Designing a helical minibinder against an anti-sigma factor antagonist

The site on this Amycolatopsis anti-sigma factor antagonist mixes greasy leucines and valine with small alanines, hydroxyl-bearing serines and threonines, and an acidic loop. A binder has to cover the nonpolar parts without crowding them or leaving polar groups buried and unpaired. All structures and binding effects described here are computed predictions, not measurements.

Target sequence: MSRVPRVPEEPAGLTTPTPLRVSARWPGGDVAVLAVEGELDLATADRLGAAFRRLVARRPRVVVVDLSGVAFLGSSGLAAIASALTAGVELRIVAPGSLGRIFALTALDKVLDVYDSVEEALAAG

Starting binder, a two-helix design: MSELLREKIKELAEIFEKFEEIEKRLLYSGEGDPEEIAEAYEKFTKEAKAAVKEIKKELKKERQ

Backbone model:
């Protein structure tokens, strides 16, 4: 089954920031949630990587990467998530609906724990 | 985590990064035709699946 990612309809201006919001919270103890909203692509993947490294520096046992607010998940985003596997922290990925299909298409769901919601990811332990 | 498992994960990330350059050329520049785009995605998914299979194999070894 062939799939083509969406092509941007307008060029980004040199000074216009790409819309990606990354935020972290600690719902309890040593579990952290990194929430990602917007488009995760070539222009924004470094922001996710930097936020993830800052979070891991605080030595969580588990990081939940919440992609439920991601409107577009490009190959640069997948690369950042795959690289996170080397961080020495337990990863849980929240990727509902069509986002989860991307993980299945690449078989990443065979090596990453993928959940439909943050609630389910937190309940895992 | 074994050094071999870490290397396999790095290889997987590199497959995604290489594909980023292909996506940039074919999709964002408007230069790729549909058949070239489809072939690139097929190759990418095949390589990614193969790399994940190796990671899963190494994970099983660590559990045993």
């Amino acid at each position: 089954m062939s799939r083509v990612p969406r092509v941007p309809e307008e060029p980004a201006g040199l000074t216009t920031p790409t819309p990606l919001r990354v935020s972290a919270r600690w719902p309890g103890g040593d579990v952290a949630v990194l929430a990602v909203e917007g488009e995760l692509d070539l222009a924004t993947a470094d922001r996710l990587g930097a936020a993830f490294r800052r979070l891991v520096a605080r030595r969580p046992r588990v990081v939940v990467v919440d992609l439920s607010g991601v409107a577009f998940l490009g190959s640069s985003g997948l690369a950042a998530i795959a690289s996170a596997l080397t961080a020495g922290v337990e990863l849980r990925i929240v990727a509902p609906g069509s986002l989860g299909r991307i993980f299945a298409l690449t078989a990443l769901d065979k090596v990453l724990d993928v959940y439909d919601s943050v609630e389910e990811a937190l309940a895992a332990g | 985590m074994s050094e071999l498992l870490r290397e396999k994960i790095k290889e997987l990330a590199e497959i995604f990064e290489k594909f980023e350059e292909i996506e940039k050329r074919l999709l964002y520049s408007g230069e790729g035709d549909p058949e070239e785009i489809a072939e690139a995605y097929e190759k990418f998914t095949k390589e990614a699946k193969a790399a994940v299979k190796e990671i899963k194999k190494e994970l099983k070894k660590e559990r045993q």

Each candidate adds its edits to the best design so far and is compared with it.

The first candidate is F16L. The binder's Phe16, on helix 1, lies against the target's Leu78, Ala79, Ala82, Thr106 and Leu108. The edit seems to enhance predicted affinity greatly and is carried forward. Leu16 touches the target's Ser75, Leu78 and Ala79, and its backbone hydrogen-bonds to Ser75. The binder's Glu17 and Glu20 also reach the target's Ala79 and Asp41, respectively. A smaller side chain probably lets the helix settle more comfortably.

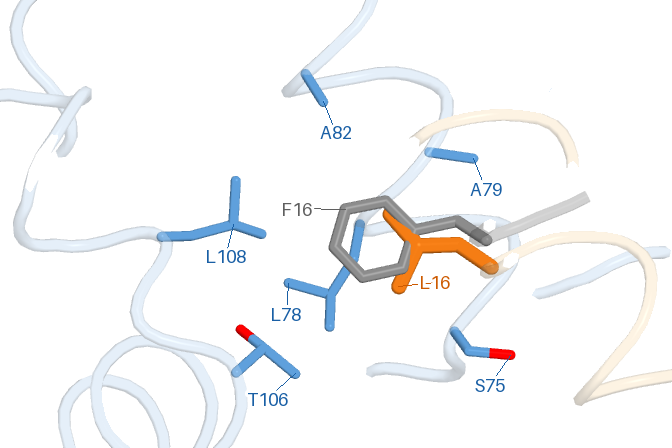
F16L beside target Ser75, Leu78, Ala79 and Leu108, with the old side chain gray, the new one orange and target residues blue. Only one of the repeated predictions is pictured each time, with dashes for its possible hydrogen bonds; the description keeps to bonds found in a majority of the models.

L16F/E23Y edits the binder's Leu16, which touches target Ser75, Leu78 and Ala79, and Glu23, which now has no lasting contact. This variant is predicted to bind far more loosely and is dropped. Phe16 reaches target Thr106 and Leu108 again, Tyr23 finds no partner, and the recent gains at Ala79 and Asp41 disappear. The ring is the likely cause, since this reverses the previous edit.

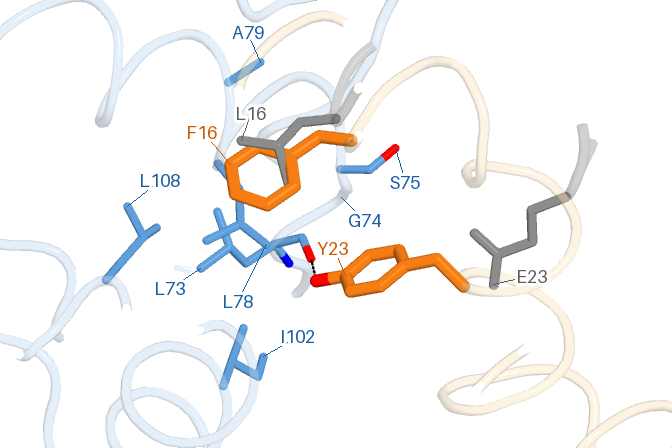
L16F/E23Y with target Ser75, Leu78, Ala79 and Leu108.

G32A/A48M changes the binder's Gly32, a loop residue with no target contact, and Ala48, which meets target Thr106 from helix 2. With these edits, binding is expected to increase, and both are kept. Met48 extends to target Leu108, as does the binder's Leu12, while its Val52 loses Leu108 and Val111. The flexible methionine plausibly fills nonpolar space, although Ala32, still out of contact, could help by stiffening the loop.

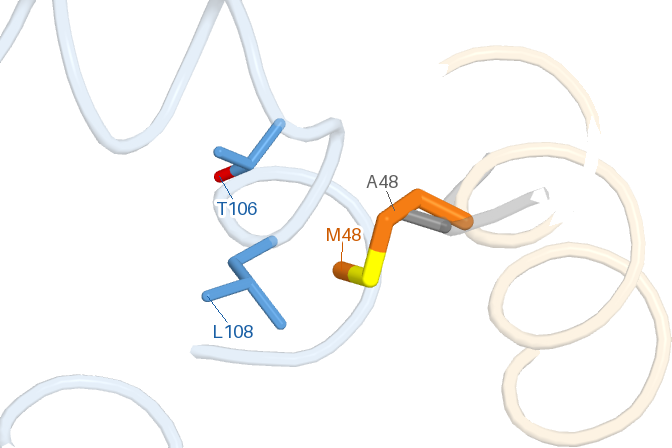
A48M with target Thr106 and Leu108.

F19Y/K24I replaces the binder's Phe19 and Lys24, which only graze target Ser75 and Leu42, respectively. The pair seems to diminish predicted affinity sharply and is set aside. Tyr19 has no stable contact, and Ile24 still only brushes Leu42. The binder's residues 16 and 20 lose their backbone hydrogen bonds to Ser75, suggesting a disturbed fit that cannot be assigned to either edit alone.

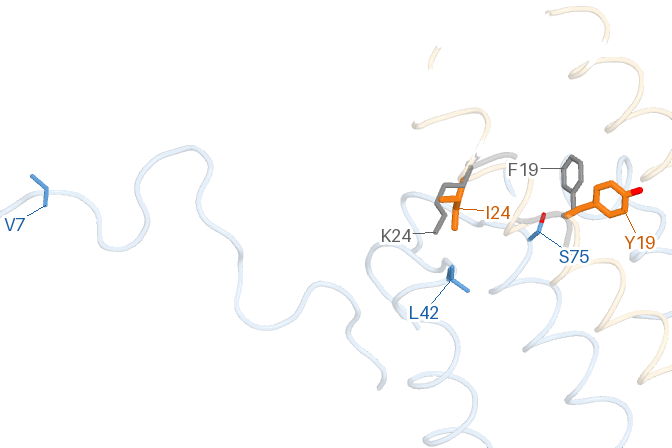
K24I and F19Y with target Val7, Leu42 and Ser75.

K24I/I37F changes the binder's Lys24, at the fringe of target Leu42, and Ile37, a helix 2 residue with no target contact. The variant is predicted to be a looser binder and is not kept. Neither new side chain gains a contact, and the binder's Glu20 merely adds one with target Ser76. The contacts do not explain the loss.

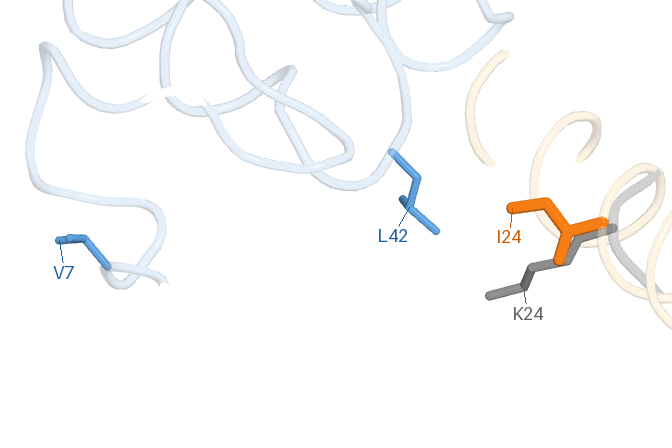
K24I with target Val7 and Leu42.

E17V/L59M edits the binder's Glu17, which rests on target Ala79, and Leu59, which rests on target Val111. Binding is expected to increase, and both edits go forward. Val17 lightly touches target Ser76 and Ala79, while Met59 keeps Val111. Removing a charge beside a nonpolar surface may help, but the contacts change little and the edits are not separated.

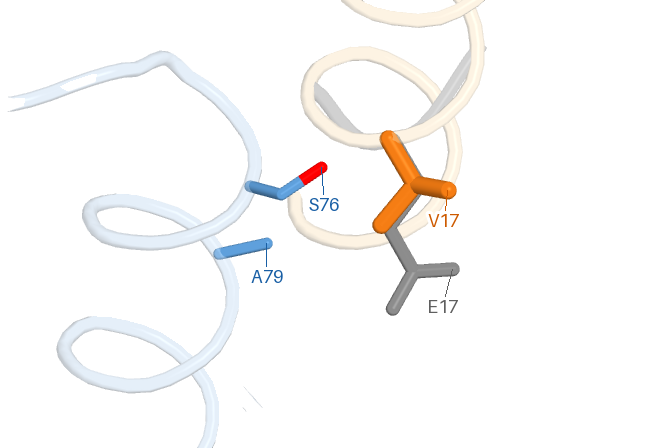
E17V with target Ser76 and Ala79.

L12F/F19L alters the binder's Leu12, in contact with target Leu108, and Phe19, just within reach of target Ser75. The edits seem to diminish predicted affinity greatly and are discarded. Phe12 adds target Ala82, and Leu19 still skims Ser75. However, the binder's Met48 loses Leu108 and its Glu20 loses the backbone bond to Ser75. The new ring may crowd the interface, though F19L could also contribute.

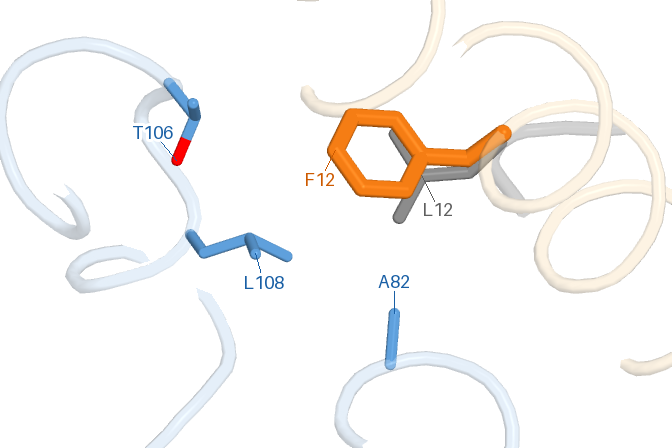
L12F with target Ala82, Thr106 and Leu108.

L16F/V52L changes the binder's Leu16, set against target Ser75, Leu78 and Ala79, and Val52, now beside target Ala107 and Lys110. This candidate is predicted to bind much more loosely and is dropped. Leu52 trades Lys110 for target Val111. Phe16 reaches target Leu108 but loses its backbone bond to Ser75, and the binder's Leu12 and Met48 both lose Leu108. The ring appears to displace its neighbors.

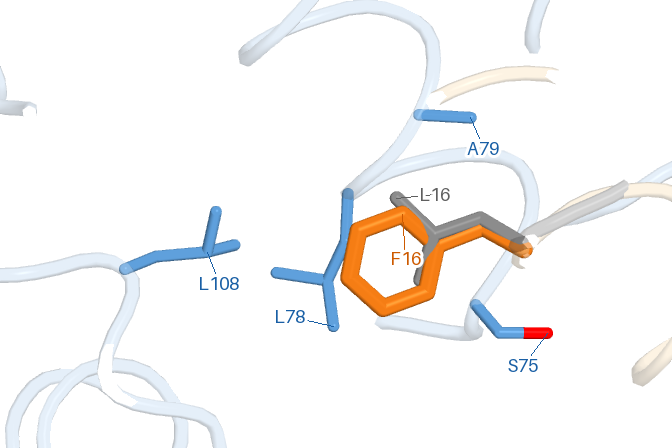
L16F with target Ser75, Leu78, Ala79 and Leu108, the old binder laid onto the new pose.

E20I replaces the binder's Glu20 on helix 1. This residue hydrogen-bonds to the backbone of target Leu42, Ser75 and Ser76 and to the Ser76 side chain, while sitting near the like charge of Asp41. Binding is expected to decrease steeply, so Glu20 stays. Ile20 touches Leu42, Ser75 and Ser76 but makes none of those bonds, and a new one from the binder's Glu23 to Ser75 does not compensate. Backbone amides at the start of a helix, as here, suit a carboxylate, and satisfying them probably outweighs the repulsion from Asp41.

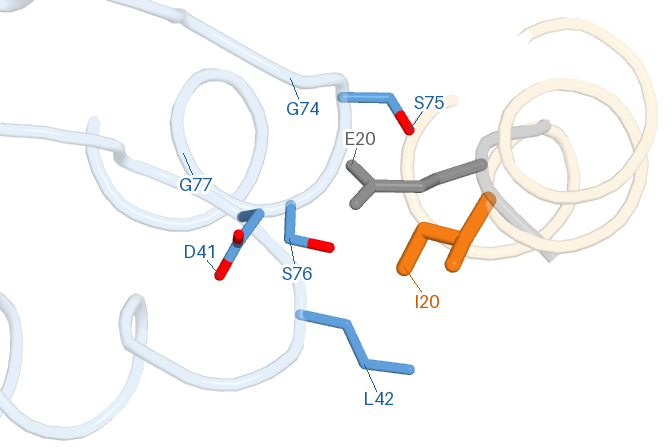
E20I with target Asp41, Leu42, Gly74, Ser75 and Ser76.

L16A/T45L edits the binder's Leu16, which touches target Ser75, Leu78 and Ala79, and Thr45, on helix 2 and currently without a steady contact. The pair seems to enhance predicted affinity and is carried forward. Ala16 gives up Leu78 but keeps its other contacts, including the backbone bond, while Leu45 meets target Leu105 and Thr106. The binder's Phe44 gains target Ser75, and its Val52 regains Leu108 and Val111. Broader nonpolar contact along helix 2 is a plausible reason.

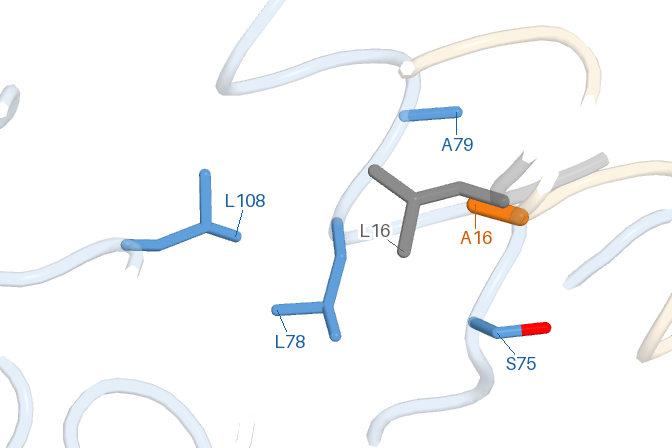
L16A with target Ser75, Leu78, Ala79 and Leu108.

L12E/E20F changes the binder's Leu12, against target Leu108, and Glu20, with its hydrogen bonds to target Leu42, Ser75 and Ser76. The variant is predicted to be far looser and is not kept. No reliable bound arrangement emerges, so new contacts cannot be read. Placing a charge by a leucine and removing the carboxylate from its polar partners could each be costly.

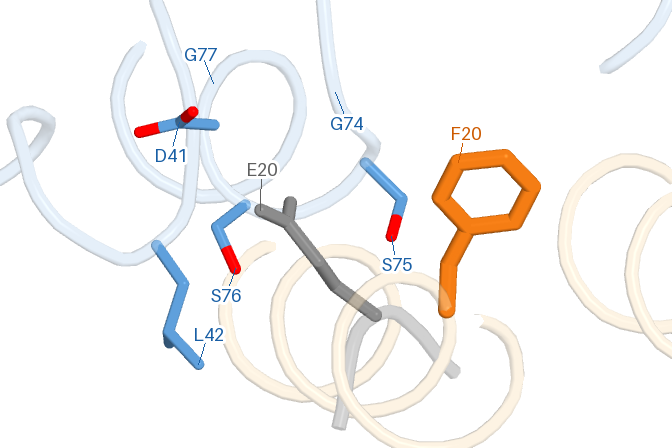
E20F with target Asp41, Leu42, Ser75 and Ser76, the variant laid onto the earlier design's pose.

E20L/F44Y replaces the binder's hydrogen-bonding Glu20 and its Phe44, which touches target Ser75 and Thr106 from helix 2. Binding is expected to fall greatly, and the edits are dropped. The binder's placement is again uncertain. Losing the glutamate could suffice, as E20I suggests, so little can be said about Tyr44.

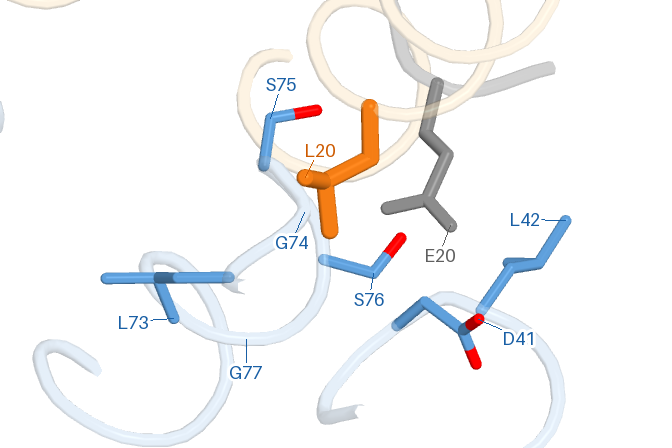
E20L with target Asp41, Leu42, Ser75 and Ser76, the variant laid onto the earlier design's pose.

A16L/I22L edits the binder's Ala16, next to target Ser75 and Ala79, and Ile22, which has no target contact. The pair seems to leave predicted affinity intact, and the best design so far stands. Leu16 recovers target Leu78, the binder's Phe44 loses Ser75, and Leu22 stays out of contact. Alanine and leucine appear about equally suitable at 16, hinting that the earlier gain came from T45L.

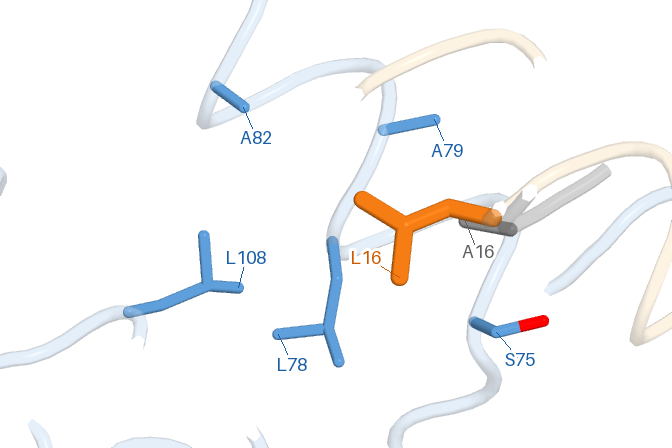
A16L with target Ser75, Leu78, Ala79 and Ala82.

E20P/M59K changes the binder's Glu20, bonded to target Leu42, Ser75 and Ser76, and Met59, which covers target Val111. This variant is predicted to bind far more loosely and is set aside. Pro20 touches the serines without hydrogen bonding, and Lys59 hardly reaches Val111. The binder shifts, and its Met1 and Arg6 lose target Thr86. Besides removing the carboxylate, proline probably distorts helix 1, and lysine is a poor partner for valine.

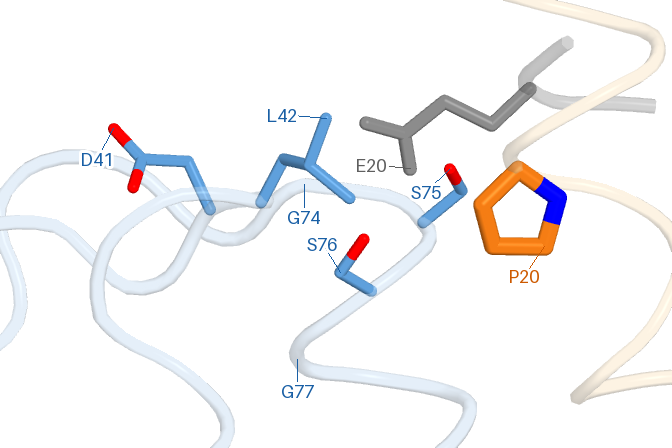
E20P with target Asp41, Leu42, Ser75 and Ser76.

A16L/L45F alters the binder's Ala16, by target Ser75 and Ala79, and Leu45, against target Leu105 and Thr106. Binding is expected to stay level, and neither edit is adopted. Leu16 adds target Leu78, while Phe45 holds only Leu105. The binder's Phe44 and Val52 lose target Ser75 and Val111, respectively. Position 45 apparently tolerates either large nonpolar side chain.

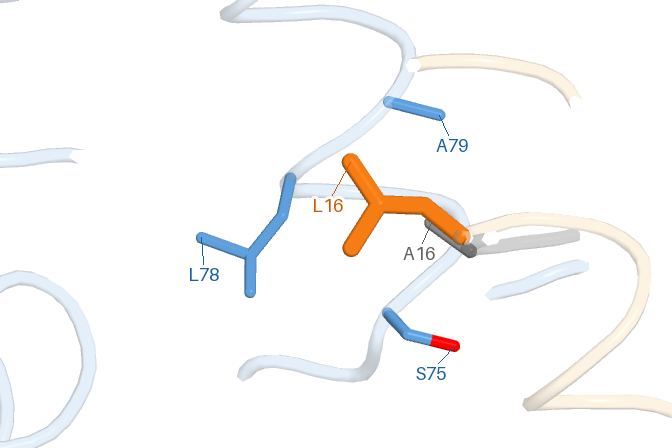
A16L with target Ser75, Leu78 and Ala79.

A16F/F44L replaces the binder's Ala16, touching target Ser75 and Ala79, and Phe44, touching target Ser75 and Thr106. The edits seem to diminish predicted affinity greatly and are discarded. Phe16 spreads to target Leu78, Thr106 and Leu108, while Leu44 has no stable contact. The binder's Leu12 and Met48 lose Leu108, and backbone bonds from its residues 16 and 20 to Ser75 disappear. Crowding by the ring again fits, though losing Phe44 may add to the cost.

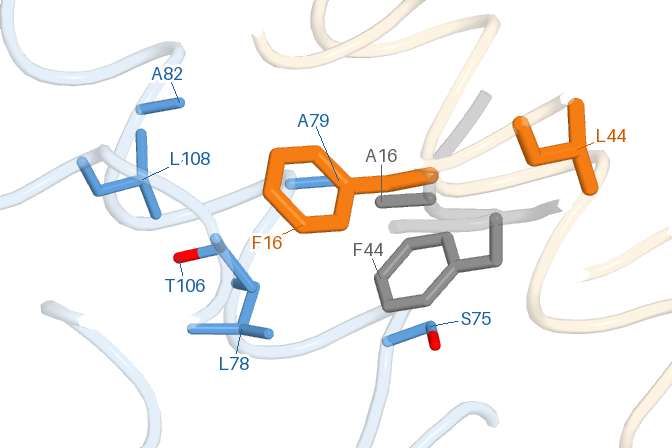
A16F/F44L with target Ser75, Leu78, Ala79, Thr106 and Leu108.

K24I/K43E edits the binder's Lys24, now resting on target Leu42, and Lys43, which has no target contact. The variant is predicted to be on par with the best design so far and is not adopted. Ile24 keeps Leu42, and Glu43 finds no partner. This suggests that F19Y and I37F drove the earlier losses involving K24I, although the surrounding design has since changed.

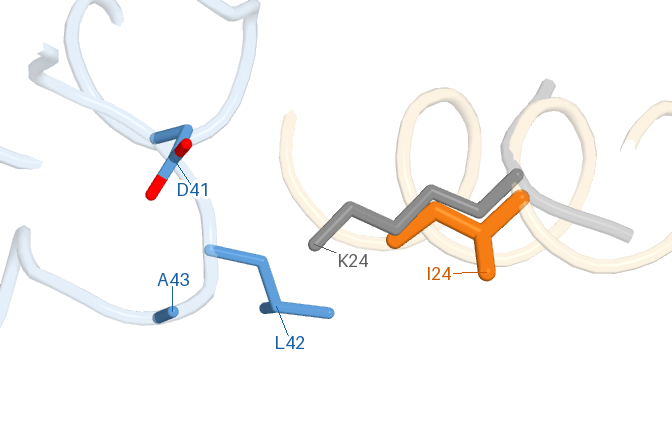
K24I with target Asp41, Leu42 and Ala43.

The best design overall is the L16A/T45L candidate, which differs from the start by F16A/E17V/G32A/T45L/A48M/L59M. It is predicted to bind far more tightly than the start, with a confidently modelled interface.

Final sequence: MSELLREKIKELAEIAVKFEEIEKRLLYSGEADPEEIAEAYEKFLKEMKAAVKEIKKEMKKERQ

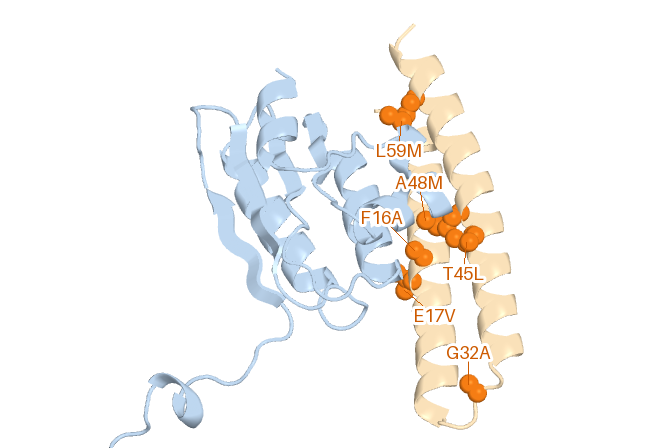
The final complex, with the target pale blue, the binder pale orange and side chains that differ from the start as orange spheres.

Against this target, the predictions favor glutamate at binder position 20, hydrogen-bonded to target Leu42, Ser75 and Ser76 despite the nearby Asp41. At binder position 16 they favor alanine or leucine, which leave room for a backbone bond to Ser75. They also favor a nonpolar face on helix 2: leucine or phenylalanine at 45 for target Leu105, with Phe44, Met48, Val52 and Met59 along target Thr106, Leu108 and Val111. On helix 1, the binder's Leu12 helps cover Leu108, and its untested Arg6 and Ile9 meet target Thr86. Most of these preferences come from paired edits and are less certain than those at 16 and 20.

The predictions argue most clearly against phenylalanine at binder position 16 and nonpolar replacements for Glu20. More tentatively, they disfavor a ring or a charge at 12 and changes to Phe19 or Phe44.